Interviewer: The target is D-ribose pyranase from Bacteroidota, possibly a single domain of it: MSWKRQLKEALPLLGHRNWILVVDKAYPLQSAQGITTIYTNERLLYVLKYLLKRMRREQHVKPIVYNDKELLFMRDDLCEGIDTFKSELTRLLSKSDVQVLPHEQIFSKLEEASAHFNVLVLKSDCLMPYTSVFLELDCGYWAAYKEKTLRERIS

The starting minibinder is: NLNLTEAERQAKIAKYKDYIASYKELDKLLQEVIKEAEDEGRKNSAQYFKAAKKANQAMLKHAQAMLKKLQ

Here is the predicted structure of the unmutated complex.
């Protein structure tokens, strides 16, 4: 089964608190039962573009995108090709809800999430470090201001 | 480094010219996506793209200074 078909079958099952990761090739294969890893054999930004397109059709989830803070400070002098990657990534994320954290802090969030909730890892062919893109799934039909209003009614 | 051969100097000049071109393209893109994020009320994204723009501008300024010293 292709990785695209596997993704299409997984998305209806994933919800609030699940994560989908698009990772570089050296990203570790994790043994936790809640983590499913699919090797895509594709370029990272191709996988990300496809994933974002599929998610825009879903009404039950919306992604919060995390990028490594380290990526902001990488240039071609440290990693050939990273400047072009950053330009293309910026274009792909222009309409997304994006946040930045140091890699260690993103990994800590993933460790907590994977203890109780499924994580889907889409592993790419990318050979550049700190290029992974981490999507936390949030409820697509709720909002913080509505939650605040509800909490005030209950008190 | 002040002790460069002429071949090394020309190679560095070409490198910094390429970096400058790339940094200028990204700066323009970031300016556009920051405005989009602000117009749509996406505060976290605007802050992310502004941080990226600051980092990129620092590297552009450095590359321009290095190119000037080499020429």
């Amino acid at each position: 089964m292709s990785w695209k078909r596997q993704l299409k079958e997984a998305l209806p099952l994933l919800g609030h608190r699940n994560w989908i990761l698009v990772v570089d090739k050296a990203y570790p294969l994790q043994s936790a039962q809640g983590i499913t890893t699919i090797y895509t054999n594709e370029r990272l930004l191709y996988v990300l573009k496809y994933l974002l397109k599929r998610m825009r059709r879903e009404q039950h989830v919306k992604p919060i995108v995390y990028n490594d803070k380290e990526l902001l400070f990488m240039r071609d002098d440290l990693c050939e090709g990273i400047d072009t990657f950053k330009s293309e990534l910026t274009r792909l994320l222009s309409k997304s809800d994006v946040q930045v954290l140091p890699h260690e802090q993103i990994f800590s969030k993933l460790e907590e999430a994977s203890a109780h909730f499924n994580v889907l890892v889409l592993k790419s062919d990318c050979l550049m470090p700190y290029t992974s893109v981490f999507l936390e799934l949030d409820c697509g039909y709720w909002a913080a201001y509505k939650e605040k209003t509800l909490r005030e009614r209950i008190s | 480094n002040l002790n460069l051969t002429e071949a090394e100097r020309q190679a560095k000049i070409a490198k910094y010219k390429d970096y400058i071109a790339s940094y200028k393209e990204l700066d323009k893109l970031l300016q556009e996506v920051i405005k989009e994020a602000e117009d749509e009320g996406r505060k976290n994204s605007a802050q992310y793209f502004k941080a990226a723009k600051k980092a990129n501008q620092a590297m552009l300024k450095h590359a321009q200074a290095m190119l000037k010293k080499l020429q």

Designer: Every structure and binding effect discussed here is a computational prediction, not a measurement.

Interviewer: Would changing the binder's asparagine 56 to lysine disrupt binding?

Designer: Yes, binding is predicted to suffer. Asn56, in the second helix, only grazes the target's Arg75, and the lysine variant has no reliable placement on the target. A positive charge beside that arginine may be unwelcome.

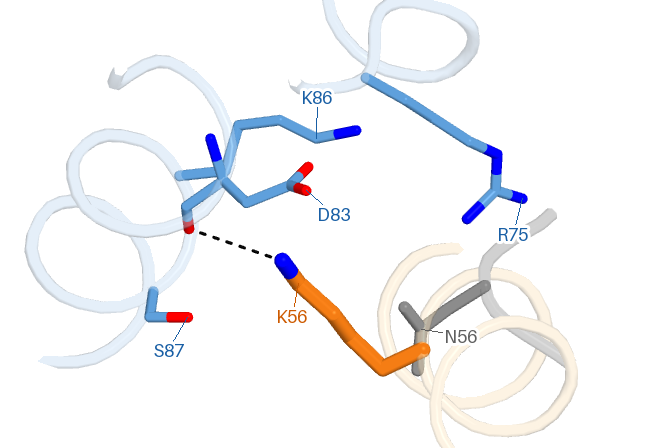
Asparagine 56 to lysine, with the old side chain in gray, the new in orange, and target residues Arg75, Asp83, Lys86 and Ser87 in blue. The close-ups each come from a single predicted structure, whose polar contacts are dashed; some don't hold up in repeat predictions, and the text doesn't count them.

Interviewer: With tyrosine 48 to phenylalanine and alanine 55 to glutamine, is the variant stronger or weaker than the current lead?

Designer: Weaker, by prediction. In the second helix, Tyr48 hydrogen-bonds to the target's Asn67 and rests against Leu72, Val98 and Val100, while Ala55's backbone bonds to the target's Arg75. The variant's position is uncertain, and either change could be responsible.

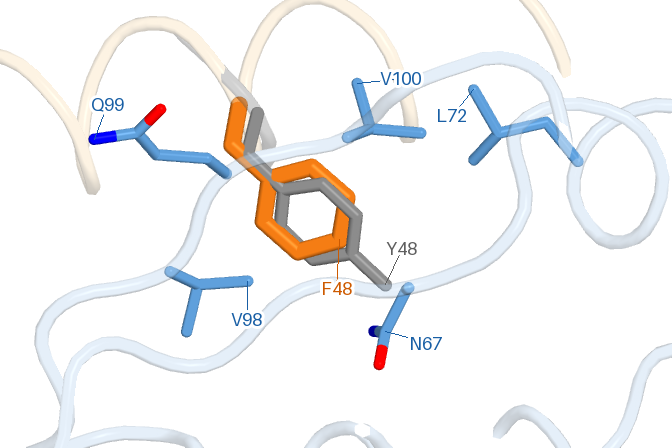
Tyrosine 48 to phenylalanine, near target Asn67, Leu72, Val98 and Val100.

Interviewer: Which way does binding move with tyrosine 48 to phenylalanine alone?

Designer: Downward in the model, again without a dependable pose. Phenylalanine keeps the ring but lacks the hydroxyl, which suggests the hydrogen bond to the target's Asn67 matters.

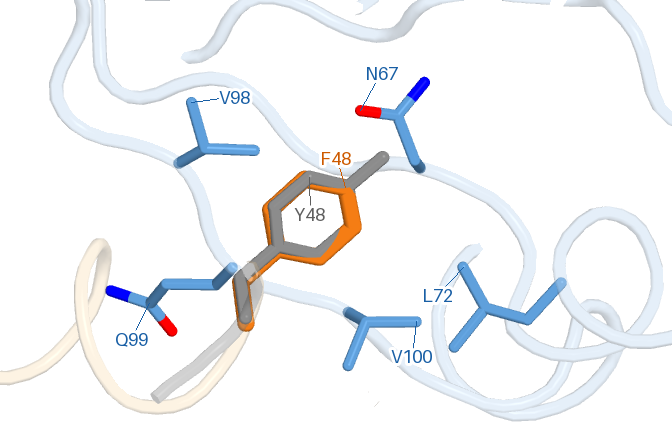
Tyrosine 48 to phenylalanine, with target Asn67, Leu72, Gln99 and Val100.

Interviewer: Does tyrosine 19 to aspartate help, hurt, or neither?

Designer: It is predicted to be about neutral. Tyr19, in the first helix, lies against the target's Asp76. Aspartate finds no lasting partner, and the binder's Tyr23 leaves the target's Arg75, so those contacts seem dispensable. The starting design remains the current lead.

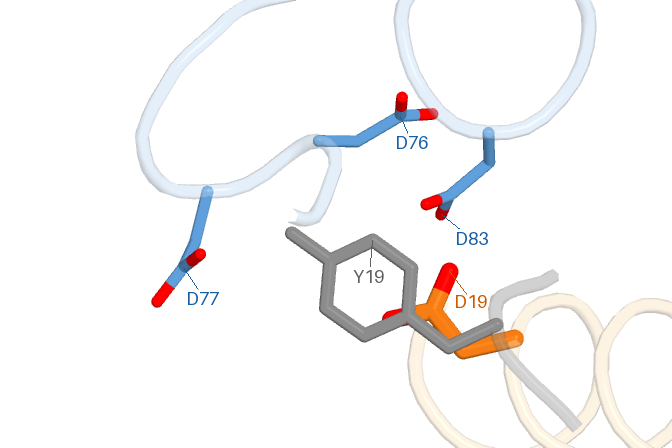
Tyrosine 19 to aspartate, near target Asp76, Asp77 and Asp83.

Interviewer: How would you categorise leucine 26 to isoleucine with tyrosine 48 to glutamine?

Designer: Affinity-reducing, as computed, with no clear binding position. Leu26, in the first helix, meets the target's Ser87. Glutamine 48 could still hydrogen-bond but has no ring to cover the target's valines, though the two effects can't be separated.

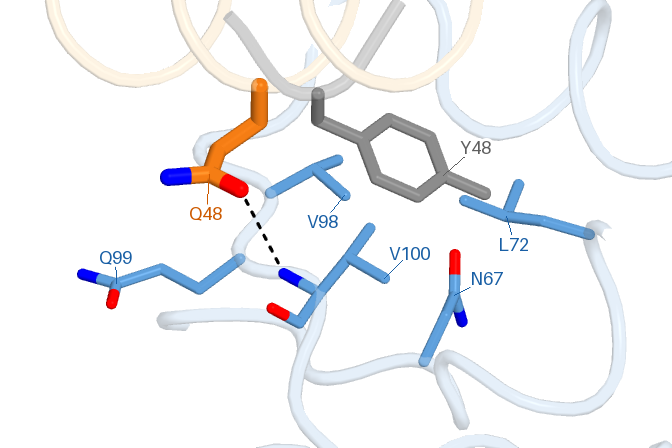
Tyrosine 48 to glutamine, near target Asn67, Leu72, Val98 and Val100.

Interviewer: Would leucine 26 to valine disrupt binding?

Designer: Yes, severely, according to the prediction, and the binder finds no convincing pose. Valine is shorter and, like isoleucine, branches near the backbone, so it may reach the target's Ser87 poorly and suit the helix less.

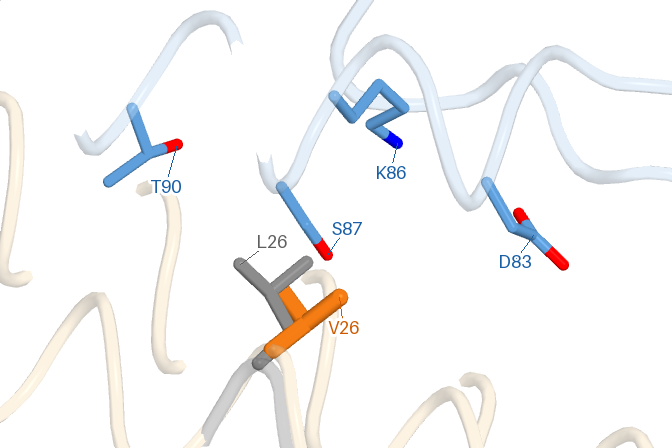
Leucine 26 to valine, laid onto the earlier design's pose, near target Lys86, Ser87 and Thr90.

Interviewer: Does leucine 29 to arginine give a stronger binder or a weaker one?

Designer: A weaker one is predicted, with uncertain placement. Leu29, in the first helix, nestles among the target's Ser87, Thr90 and Arg91. Arginine would probably bring like charges together where a nonpolar side chain fits.

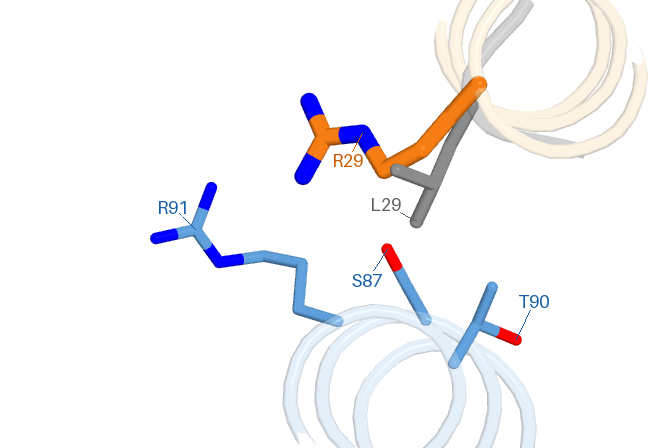
Leucine 29 to arginine, near target Ser87, Thr90 and Arg91.

Interviewer: What direction does binding take with tyrosine 23 to proline and alanine 55 to lysine?

Designer: Steeply downward, as modelled. Both original residues contact the target's Arg75, and the variant can't be placed reliably. Proline could break the first helix, and lysine could repel that arginine.

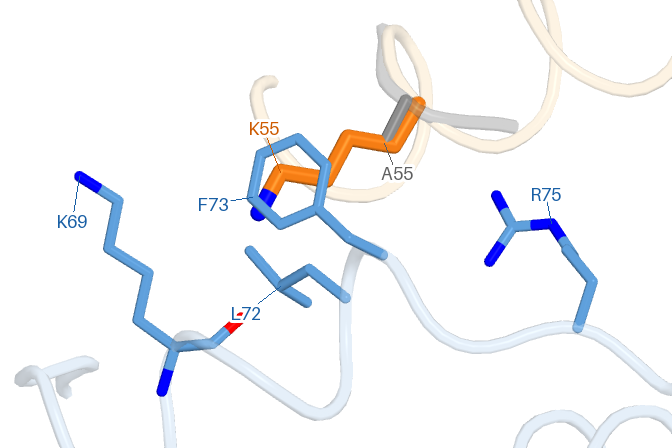
Alanine 55 to lysine, laid onto the earlier design's pose, near target Lys69, Leu72, Phe73 and Arg75.

Interviewer: How do you rate tyrosine 23 to leucine with alanine 51 to lysine?

Designer: The pair is predicted to hurt, leaving the pose unresolved. The binder gives up the ring beside the target's Arg75, and gains a charge in its second helix where Ala51 just brushes the target's Leu72. Either might be costly.

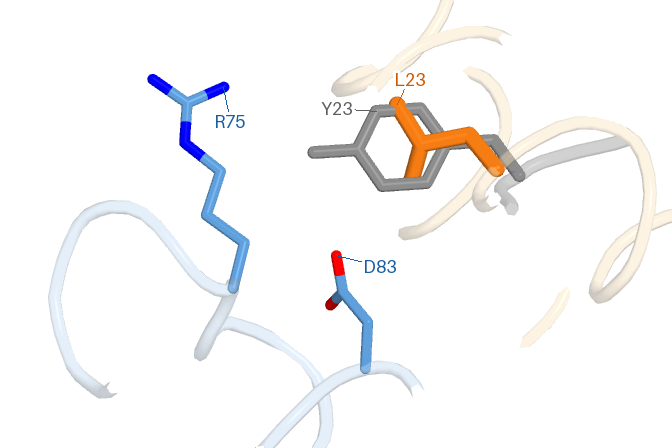
Tyrosine 23 to leucine, near target Arg75 and Asp83.

Interviewer: Which category fits tyrosine 48 to glutamine with phenylalanine 49 to threonine?

Designer: Affinity-reducing, by prediction, with no trustworthy pose. The binder's Phe49 covers the target's Thr90 and Ser94. Removing both neighbouring rings plausibly strips away too much nonpolar surface.

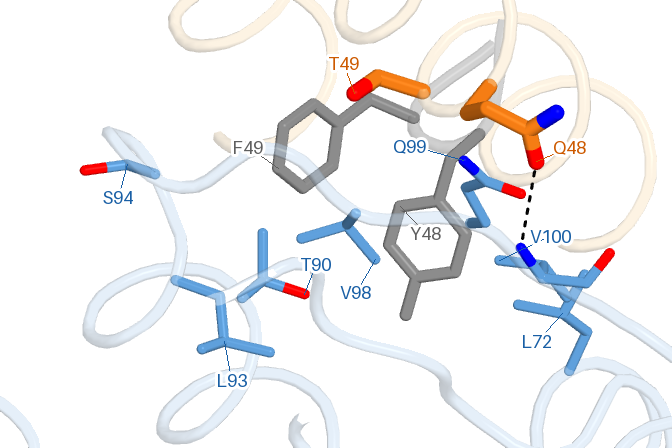
Tyrosine 48 to glutamine and phenylalanine 49 to threonine, near target Leu72, Thr90, Ser94 and Val98.

Interviewer: Would tyrosine 19 to arginine with tyrosine 48 to leucine disrupt binding?

Designer: Yes, the model shows weaker binding and no settled position. Arginine might have paired with the target's Asp76, but leucine can't hydrogen-bond to its Asn67. Since position 19 tolerates aspartate, I suspect position 48 more.

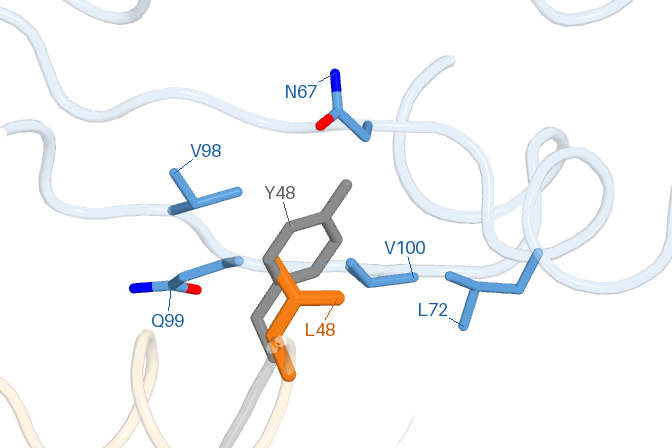
Tyrosine 48 to leucine, near target Asn67, Leu72, Val98 and Val100.

Interviewer: Stronger or weaker with tyrosine 23 to serine and leucine 29 to methionine?

Designer: Weaker, as computed, and the placement is doubtful. Serine is probably too short to reach the target's Arg75 as the ring does, while methionine stays nonpolar near its Thr90 and Arg91. Neither change is tested alone.

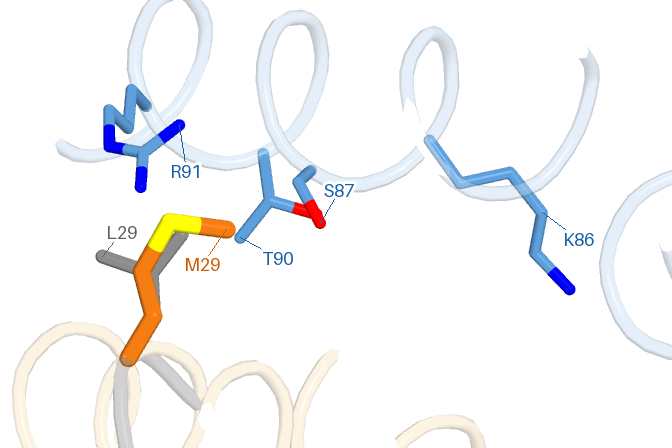
Leucine 29 to methionine, laid onto the earlier design's pose, near target Ser87, Thr90 and Arg91.

Interviewer: Which way does methionine 59 to aspartate move binding?

Designer: Sharply upward in the prediction, and this becomes the current lead. Met59, in the second helix, simply leans on the target's Arg75. Aspartate keeps that contact and forms salt bridges with Arg75 and Lys86, which likely explains the gain. The binder's Tyr23 shifts from Arg75 to the target's Asp83, its Leu26 reaches Thr90, and its His62 meets Arg75, while its Tyr48 leaves Leu72.

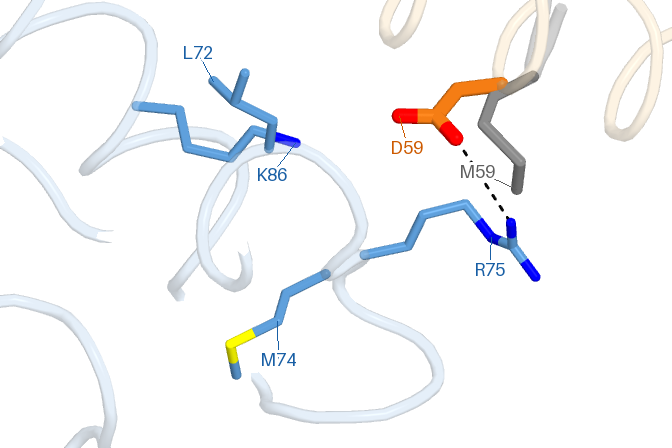
Methionine 59 to aspartate, near target Leu72, Met74, Arg75 and Lys86.

Interviewer: On that new lead, do tyrosine 19 to glutamine and alanine 55 to aspartate help or hurt?

Designer: They hurt badly, the model says. Gln19 loses touch with the target's Asp76. Ala55 now sits against the target's Leu72, and aspartate instead bridges to Arg75 and Lys86. The binder's Tyr23 loses the target's Asp83, and its Leu29 loses Thr90. Asp55 may be competing with Asp59 for the same partners, so extra salt bridges need not help.

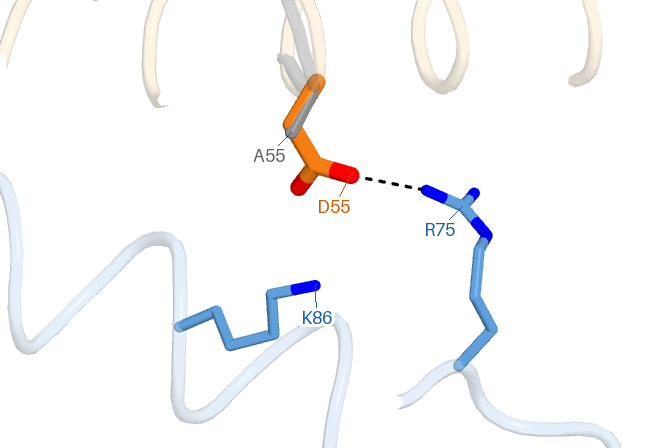
Alanine 55 to aspartate, with the old binder laid onto the new pose, near target Arg75 and Lys86.

Interviewer: How would you categorise serine 45 to proline with alanine 51 to leucine?

Designer: Affinity-enhancing, by prediction, and both carry forward into the current lead. In the second helix, Ser45 hydrogen-bonds to the backbone of the target's Ser96 and Val98; proline trades that for contact with Asp97. Leu51 reaches the target's Lys69, Leu72 and Phe73, which alanine hardly could. The binder's Ala52 and Ala55 also settle against that patch, though its Arg42 leaves the target's Lys95. The added nonpolar contact may be the benefit, but the changes come together.

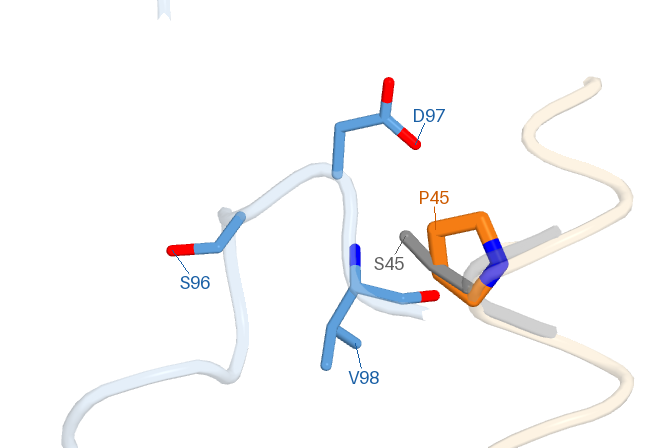
Serine 45 to proline, near target Ser96, Asp97 and Val98.

Interviewer: Would tyrosine 48 to phenylalanine with alanine 55 to tyrosine disrupt binding?

Designer: Yes, a large loss is predicted. Phe48 stays on the target's valines but loses the Asn67 hydrogen bond and the Leu72 contact. Tyr55 touches the target's Leu72 as well as Phe73, while the binder's Leu51 loses Lys69 and its Ala52 loses Leu72. The bulky ring may crowd its neighbours, compounding the missing hydroxyl.

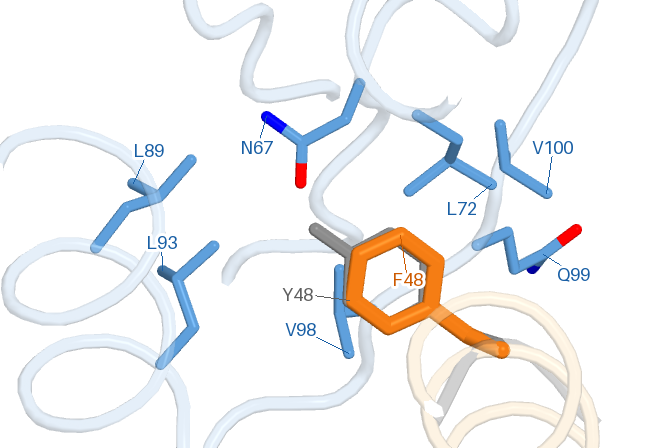
Tyrosine 48 to phenylalanine, near target Asn67, Leu72, Val98 and Val100.

Interviewer: Is arginine 42 to phenylalanine with alanine 55 to glutamine stronger or weaker than the current lead?

Designer: Weaker in the model. Arg42, in the loop between the binder's helices, hydrogen-bonds to the backbone of the target's Ser94, and phenylalanine holds no steady contact. Gln55 touches the target's Phe73 as alanine does. The lost bond is a plausible cause, though glutamine may contribute.

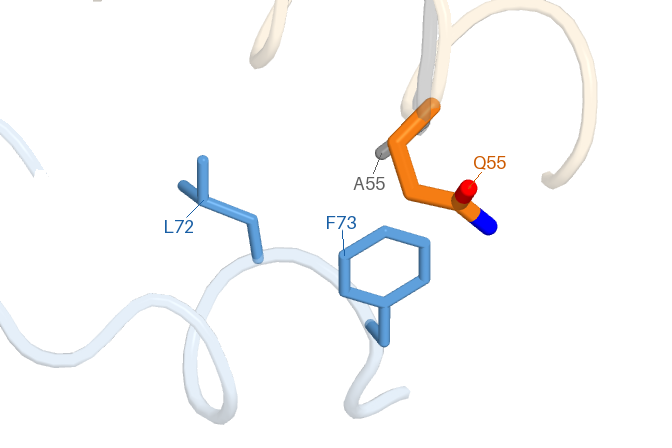
Alanine 55 to glutamine, near target Leu72 and Phe73.

Interviewer: What is the direction for leucine 51 to phenylalanine?

Designer: Downward, as predicted. The ring touches the same target residues, Lys69, Leu72 and Phe73. The binder's Arg42 nears the like-charged target Lys95, but its Asp59 moves away from the like-charged Asp83. The contacts don't clearly explain the loss.

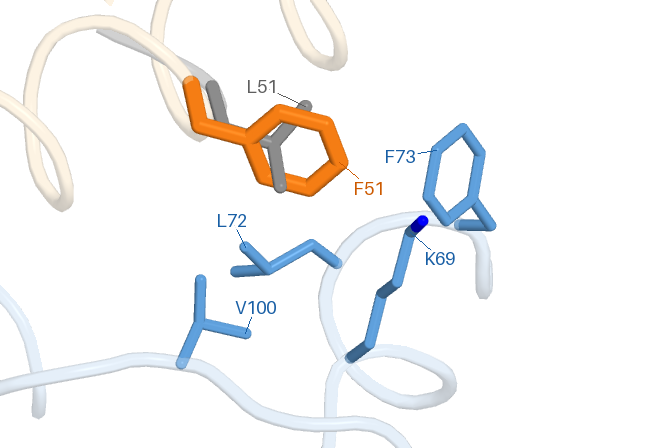
Leucine 51 to phenylalanine, near target Lys69, Leu72, Phe73 and Val100.

Interviewer: How do you rate leucine 29 to methionine with proline 45 to serine?

Designer: The pair is predicted to help, and becomes the current lead. Met29 touches the target's Thr90 and Arg91, as leucine does. Ser45 gives up the target's Asp97 and recovers its bonds to the Ser96 and Val98 backbone. The binder's Arg42 regains the target's Lys95, while its Tyr48 leaves Gln99. The restored bonds may account for the gain, hinting that Leu51 drove the earlier one, but neither effect is isolated.

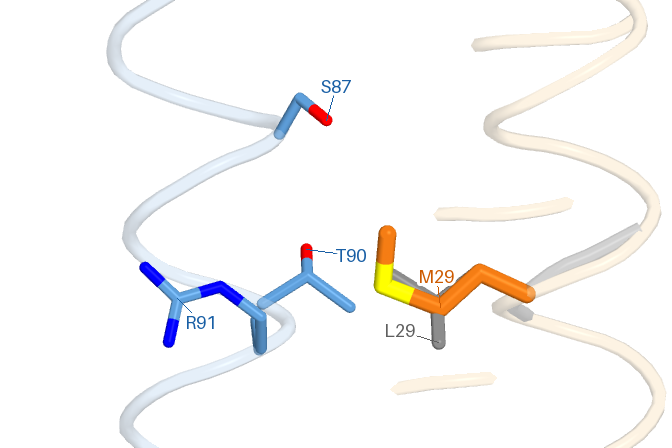
Leucine 29 to methionine, near target Ser87, Thr90 and Arg91.

Interviewer: Which design is best overall?

Designer: That last variant, which has a confidently modelled interface and is predicted to bind far better than the start. It keeps leucine 29 to methionine, alanine 51 to leucine and methionine 59 to aspartate: NLNLTEAERQAKIAKYKDYIASYKELDKMLQEVIKEAEDEGRKNSAQYFKLAKKANQADLKHAQAMLKKLQ

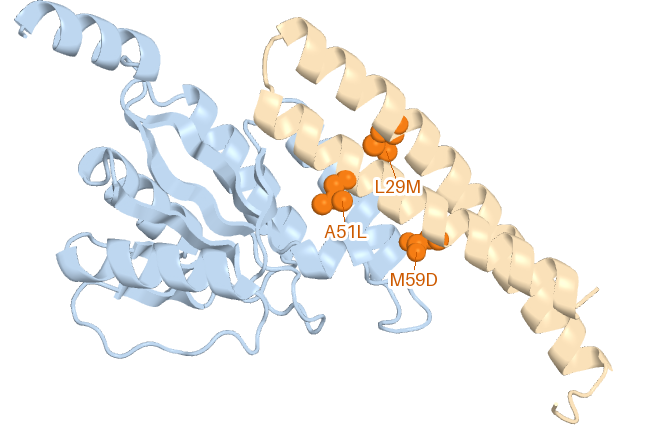
The final complex, with the target pale blue, the binder pale orange, and side chains that differ from the start as orange spheres.

Interviewer: What does this target want from a binder?

Designer: The predictions favor aspartate at binder position 59, facing the target's Arg75 and Lys86, and tyrosine at 48, bonding to its Asn67 and covering Val98 and Val100. Beside the target's Leu72 and Phe73, they favor leucine at 51 and a small alanine at 55.

Along the target's helix from Asp83 to Ser94, the favored binder residues are Tyr23, Leu26, a nonpolar leucine or methionine at 29, and Phe49. The binder's Arg42 and Ser45 supply hydrogen bonds to the target's backbone, while position 19 seems more forgiving.

The predictions argue against replacing Tyr48, shortening Leu26, placing phenylalanine at 51, or adding positive charge at 29 or 56. On evidence from paired changes only, they also disfavor proline at 23, lysine at 51, and bulky or charged residues at 55.